A tyrosine sits on a loop beside a stretch of β-sheet, where two isoleucines offer a nonpolar surface ringed by charged side chains. This site belongs to the target, a bacterial Activator of Hsp90 ATPase homologue 1/2-like C-terminal domain-containing protein, and the binder is a helical miniprotein of 92 residues. Every structure and binding outcome here comes from computer prediction rather than measurement.

Target sequence: MSANIYQEVIIHSSPNSVYETLLNEQQFSEVTGGAPTKIVPEEGGHFSLFGGMIEGRTIELVANERIVQAWRAANWEPGVYSIAKFDIQTKGDETLLVFTHSGFPEEQKPHLEAGWHENYWLPLQKHLSE

Starting binder sequence: MNYIERVVSALRKYDDKDLQQLANVLFNLNEAIPGRSEERFKKLVAWLLAAFADTPLEYKDRVIEKLEKIASKSEDLKELLEAMKKVRKEYQ

At the start, the binder's second helix lays Val25, Asn28 and Leu29 across target Tyr81, Ile83 and Ile59. Its third helix sets Trp47 against target Glu43, Gly44 and Ile59, places Ala51 by target Arg57 and Tyr81, and pairs Asp54 with that arginine. Each variant is made from and compared with the template, the best binder so far, and its mutations are dropped unless it becomes the new template.

Computed against the starting template, alanine 32 to valine is flat for binding. This second-helix residue keeps its backbone hydrogen bond to target Lys85 and adds contacts with target Val68, Ile83 and Lys85. Binder Gln21 meanwhile loses a hydrogen bond to the backbone of target Gly79, so gains and losses may cancel.

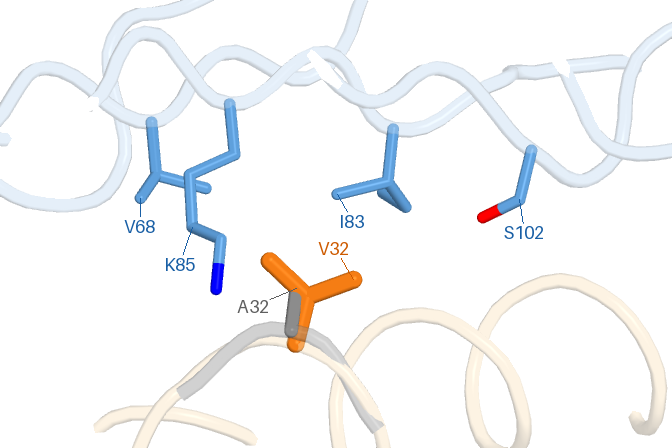
Alanine 32 to valine, with the old side chain in gray, the new one in orange, and target Val68, Ile83, Lys85 and Ser102 in blue. Throughout, dashed lines are the polar contacts of just the one model drawn; a bond that most other predictions lack is treated as absent in the text.

The variant with alanine 50 to tyrosine and phenylalanine 52 to methionine is predicted to be less able to bind. In the third helix, Ala50 rests on target Arg57 and hydrogen bonds to it through the backbone, whereas the tyrosine only grazes it. Residue 52 trades target Gly79 for Tyr81. The looser hold on the arginine may be the cost, though neither mutation is tested alone.

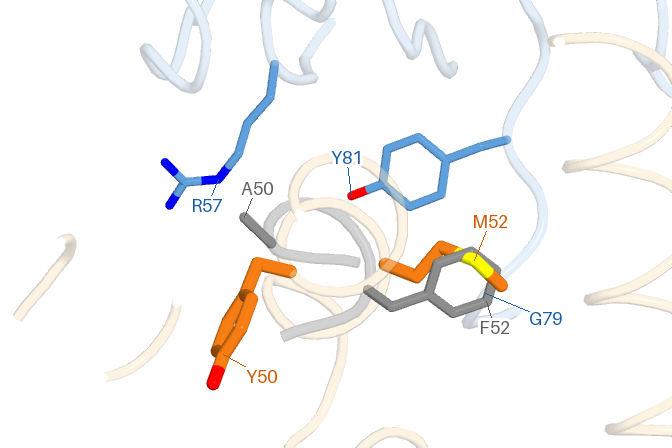
Alanine 50 to tyrosine and phenylalanine 52 to methionine, with target Arg57, Gly79 and Tyr81.

Under isoleucine 33 to valine and tryptophan 47 to phenylalanine, the interface is expected to become stronger. The smaller ring covers the same target residues, Glu43, Gly44 and Ile59, while loop residue 33 makes only glancing contact before and after. These contacts do not explain the gain or show which mutation supplies it. Both carry forward in the new template.

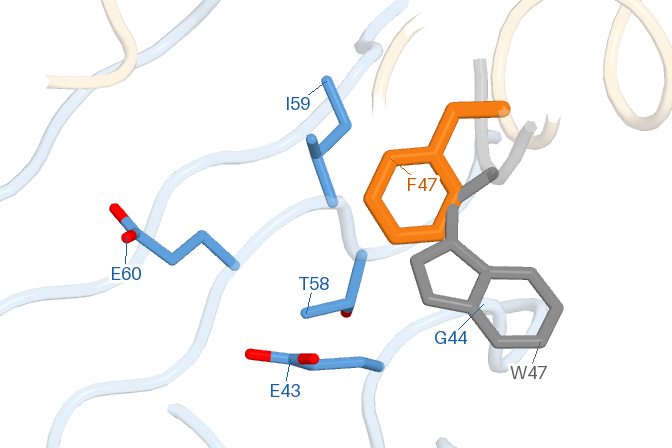
Tryptophan 47 to phenylalanine, with target Glu43, Gly44 and Ile59.

Predicted affinity for valine 25 to isoleucine with alanine 32 to glutamate is compromised. The new contacts look attractive: Ile25 settles onto target Tyr81, and Glu32 forms a salt bridge with target Lys85 and a hydrogen bond with Thr100. However, the backbone bond to Lys85 disappears, and pressing a carboxylate against the target's nonpolar Ile83 may cost more than the salt bridge repays.

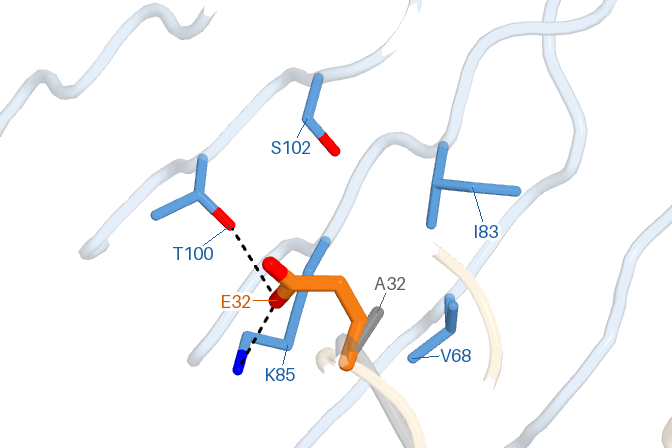
Alanine 32 to glutamate, with target Ile83, Lys85 and Thr100.

Computed against the template, alanine 51 to lysine with aspartate 54 to asparagine is strongly negative for binding. The lysine hardly meets target Tyr81, where the alanine sits snugly, and the neutral asparagine gives up the salt bridge to target Arg57. Adding a positive charge and removing a negative one near that arginine plausibly makes the local electrostatics unfavorable.

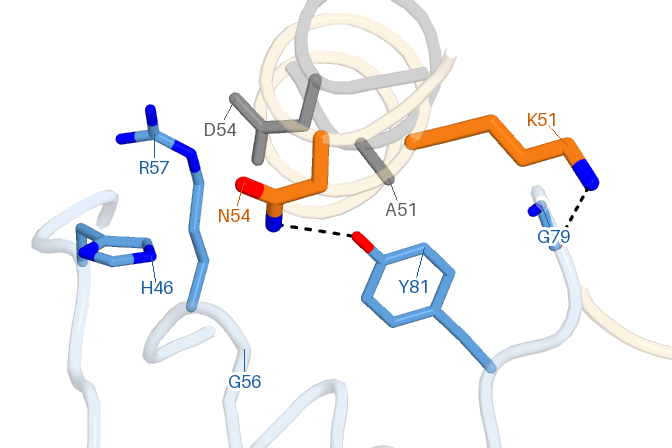
Alanine 51 to lysine and aspartate 54 to asparagine, with target His46, Arg57 and Tyr81.

The variant with phenylalanine 47 to alanine and alanine 51 to lysine is modelled as far less able to bind. Ala47 keeps target Ile59 but no longer reaches Glu43 or Gly44, and Lys51 lies against target Arg57 and Tyr81. A second large loss involving this lysine, now with binder Asp54 intact, suggests repulsion from the arginine, although the missing ring may contribute.

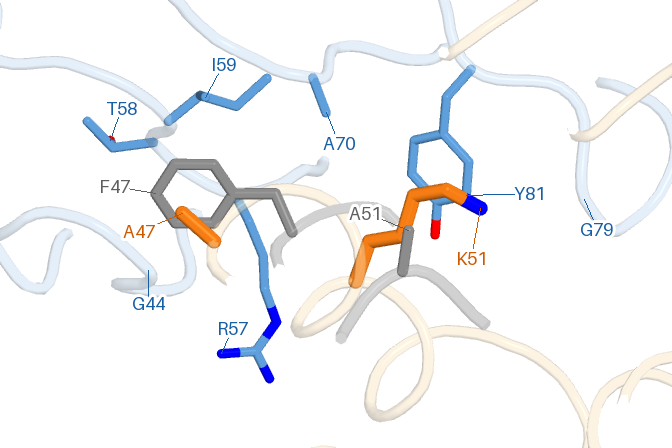
Phenylalanine 47 to alanine and alanine 51 to lysine, with target Arg57, Ile59 and Tyr81.

Under leucine 44 to isoleucine, the predicted interface becomes neither stronger nor weaker. The isoleucine, in the third helix, leans on target Ile59, which the leucine only brushes. The two side chains match in size and are both nonpolar, so the closer fit probably buries little extra surface.

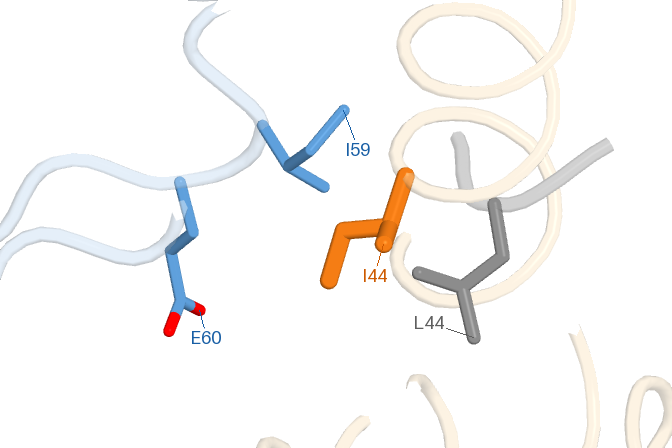
Leucine 44 to isoleucine, with target Ile59 and Glu60.

Modelled affinity for asparagine 28 to glycine is unaltered. Removing the side chain sacrifices a hydrogen bond to target Ser102 and most of the contact with it and Ile83. Binder Gln21 gains hydrogen bonds to the backbone of target Tyr81 and Gly103, which may compensate, or the asparagine may simply contribute little.

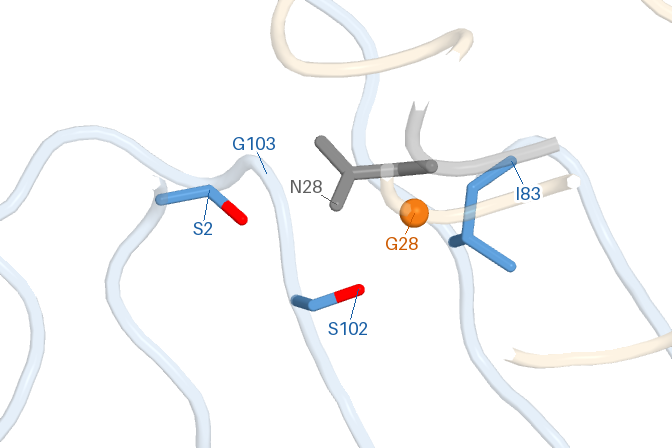
Asparagine 28 to glycine, with target Ile83, Ser102 and Gly103.

Computed against the template, leucine 29 to tyrosine is negative for binding. Both side chains reach from the second helix to target Ile59 and Ile83, so no lost partner accounts for the drop. A rigid ring with a polar hydroxyl probably fits these two isoleucines less well than an aliphatic side chain does.

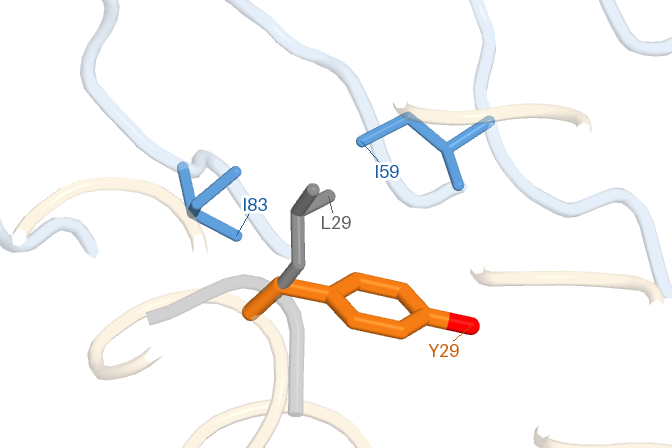
Leucine 29 to tyrosine, with target Ile59 and Ile83.

The variant with aspartate 54 to valine and tyrosine 59 to glutamine is expected to be about as able to bind as the template. Val54 forfeits the salt bridge to target Arg57. Gln59, in the fourth helix, stays on target Pro78 and hydrogen bonds to the backbone of Gly79, while binder Lys17 finds target Glu77. The bridge to the arginine therefore seems dispensable, at least when other polar contacts appear.

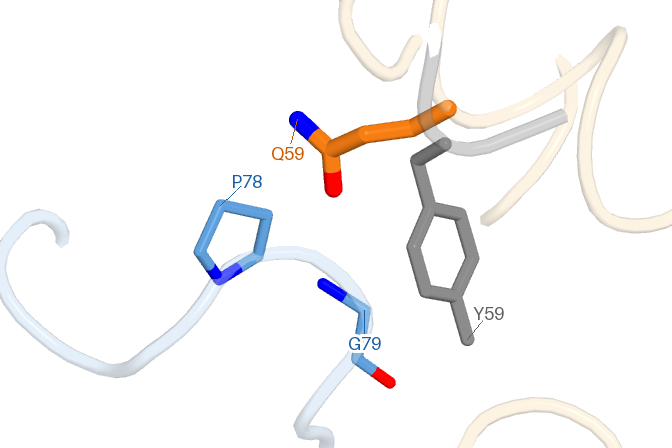
Tyrosine 59 to glutamine, with target Pro78 and Gly79.

Under leucine 29 to tryptophan and aspartate 54 to proline, the modelled interface becomes much weaker. Trp29 still meets target Ile59 and Ile83, but Pro54 exchanges the bridge to target Arg57 for contact with Glu55. Binder Ala50 and Ala51 also come away from target Arg57 and Tyr81. Proline lacks a backbone amide hydrogen and may distort the third helix, while the bulky indole may crowd the isoleucines.

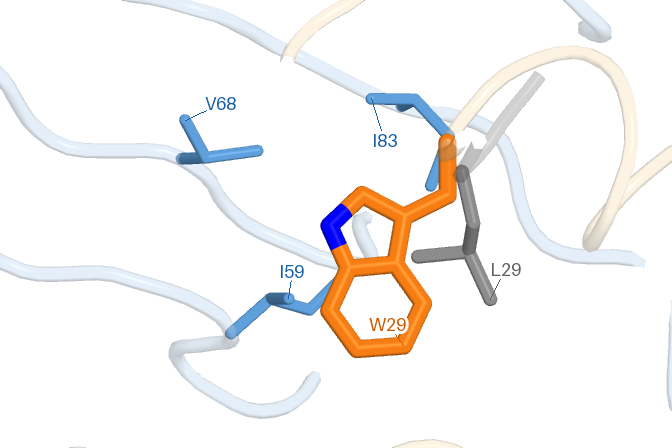
Leucine 29 to tryptophan, with target Ile59, Val68 and Ile83.

Predicted affinity for phenylalanine 47 to valine is essentially unaltered. The valine retains target Ile59 and lets go of Glu43 and Gly44, while binder Val25 picks up target Tyr81 and Ile83. The ring's longer reach appears to be optional.

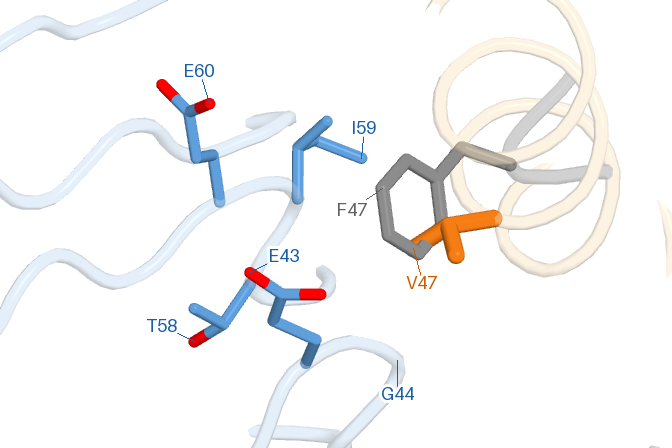
Phenylalanine 47 to valine, with target Glu43, Gly44 and Ile59.

Computed against the template, alanine 51 to leucine is positive for binding. Where the alanine touches only target Tyr81, the leucine also reaches Ala70 and Arg57. It likely fills a hollow bounded by the tyrosine ring and the arginine's hydrocarbon stem, burying nonpolar surface without bringing in a charge. This variant becomes the template.

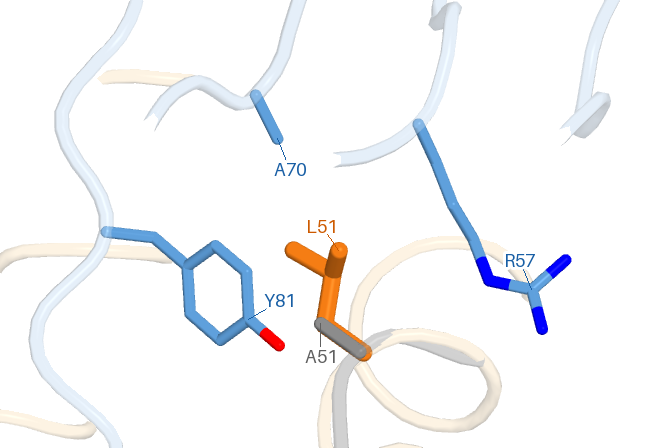
Alanine 51 to leucine, with target Arg57, Ala70 and Tyr81.

The leucine 51 to tyrosine variant is predicted to leave the binder less able to hold the target. The new ring keeps target Tyr81 but loses Arg57 and Ala70, the very contacts that leucine adds. Shape seems to matter more than bulk here, with a flat ring apparently unable to sit where the branched side chain does.

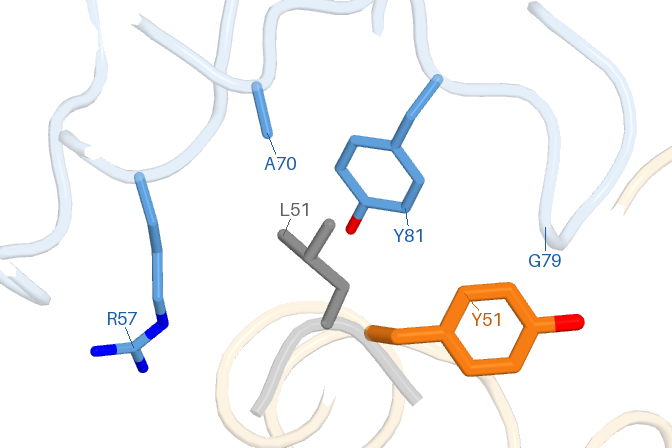
Leucine 51 to tyrosine, with target Arg57, Ala70 and Tyr81.

Under leucine 29 to tryptophan and alanine 32 to glutamate, the interface is expected to become far weaker. Trp29 adds target Ala70 to the two isoleucines, and Glu32 again swaps the backbone bond to target Lys85 for a salt bridge. Binder Asn28 loses target Ile83 and Ser102, suggesting that the larger residues lever the second helix away. Each mutation has now appeared in two unfavorable pairs, but their shares cannot be separated.

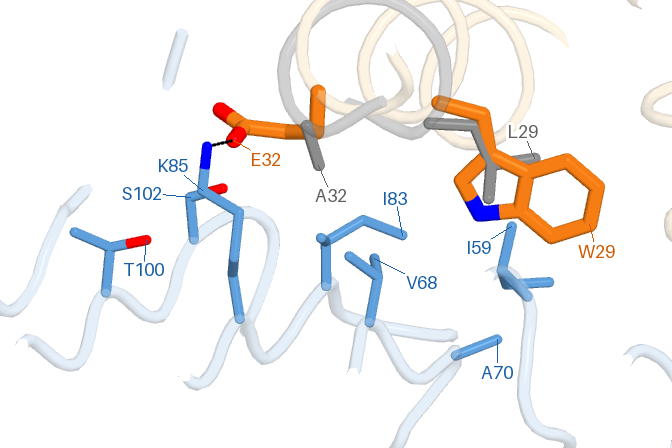
Leucine 29 to tryptophan and alanine 32 to glutamate, with target Ile59, Ala70, Ile83 and Lys85.

Modelled affinity for phenylalanine 47 to asparagine is unaltered. Like valine, asparagine holds on to target Ile59 while losing Glu43 and Gly44. That a small polar residue serves about as well as a ring suggests a partly exposed position with loose requirements.

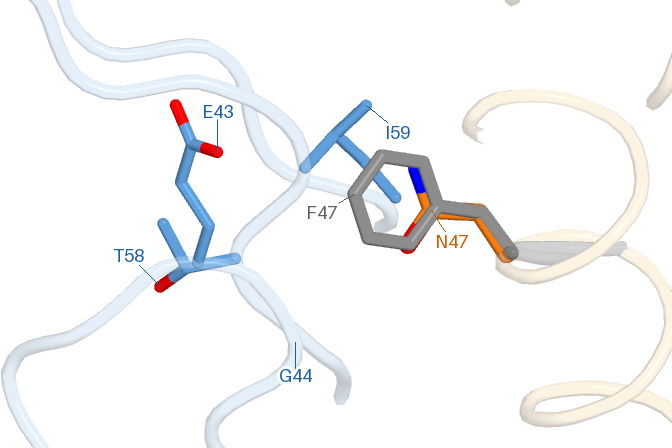
Phenylalanine 47 to asparagine, with target Glu43, Gly44 and Ile59.

Computed against the template, asparagine 28 to phenylalanine is flat for binding. The ring keeps target Ile83 and Ser102 and extends to Ser2 and Gly103. Those small loop residues probably offer little nonpolar surface, and with glycine also tolerated, this binder position seems to bear little load.

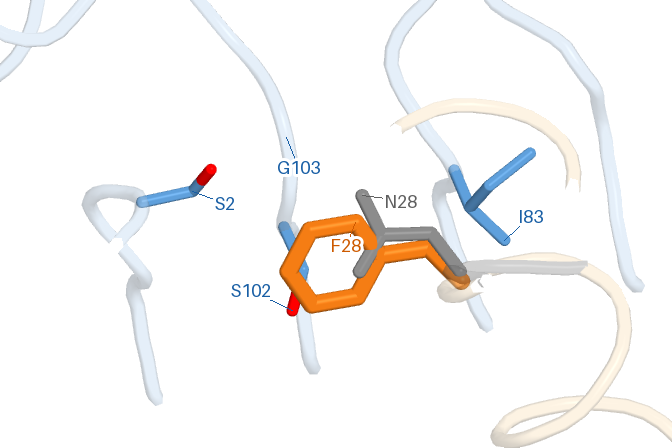
Asparagine 28 to phenylalanine, with target Ser2, Ile83, Ser102 and Gly103.

The variant with leucine 29 to methionine and proline 34 to valine is predicted to bind about as well as the template. Methionine, flexible and close to leucine in size, preserves the contacts with target Ile59 and Ile83. In the binder's loop, Val34 stays against target Arg66 and adds a backbone hydrogen bond to target Glu60, which also pairs with binder Arg40. These extra polar contacts may do little more than replace bonds to water.

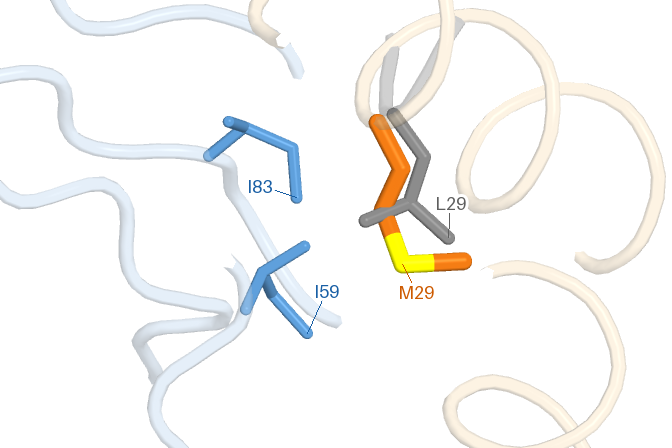
Leucine 29 to methionine, with target Ile59 and Ile83.

The best design overall carries isoleucine 33 to valine, tryptophan 47 to phenylalanine and alanine 51 to leucine. It is predicted to bind far better than the starting binder, and its interface is modelled with confidence.

Final binder sequence: MNYIERVVSALRKYDDKDLQQLANVLFNLNEAVPGRSEERFKKLVAFLLALFADTPLEYKDRVIEKLEKIASKSEDLKELLEAMKKVRKEYQ

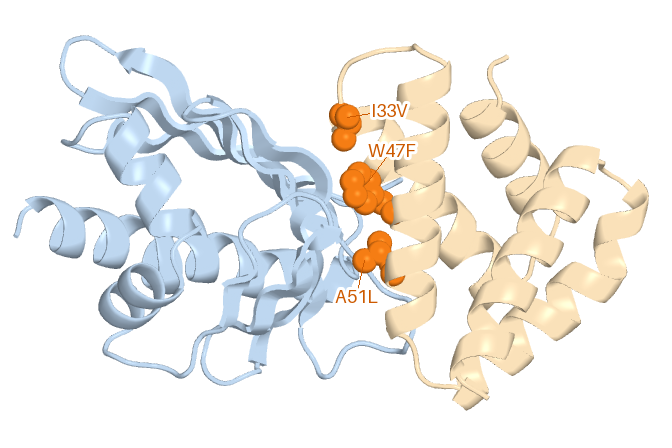
The final complex, with the target in pale blue, the binder in pale orange and the side chains that differ from the start as orange spheres.

The predictions favor medium-sized, nonaromatic hydrophobic side chains at two binder positions. Leucine at 51, set among target Arg57, Ala70 and Tyr81, gives the only gain traced to a single mutation. Position 29 suits leucine against target Ile59 and Ile83, with methionine tolerated in the one pair tried. Around these, the predictions support keeping alanine at 50 against target Arg57, and alanine or valine at 32, whose backbone bonds to target Lys85.

Binder Val33 and Phe47 help as a pair, though 47 also accepts valine or asparagine. Positions 28 and 44 tolerate the changes tried, as do 54 and 59 when changed together to valine and glutamine. The clearest thing to avoid is tyrosine in place of leucine at 29 or 51. Paired mutations also count against lysine at 51, tryptophan at 29 and glutamate at 32 and, on thinner evidence, tyrosine at 50 and proline at 54. Extra hydrogen bonds and salt bridges around the rim bring no predicted gain in these variants, so a close nonpolar fit appears to matter most.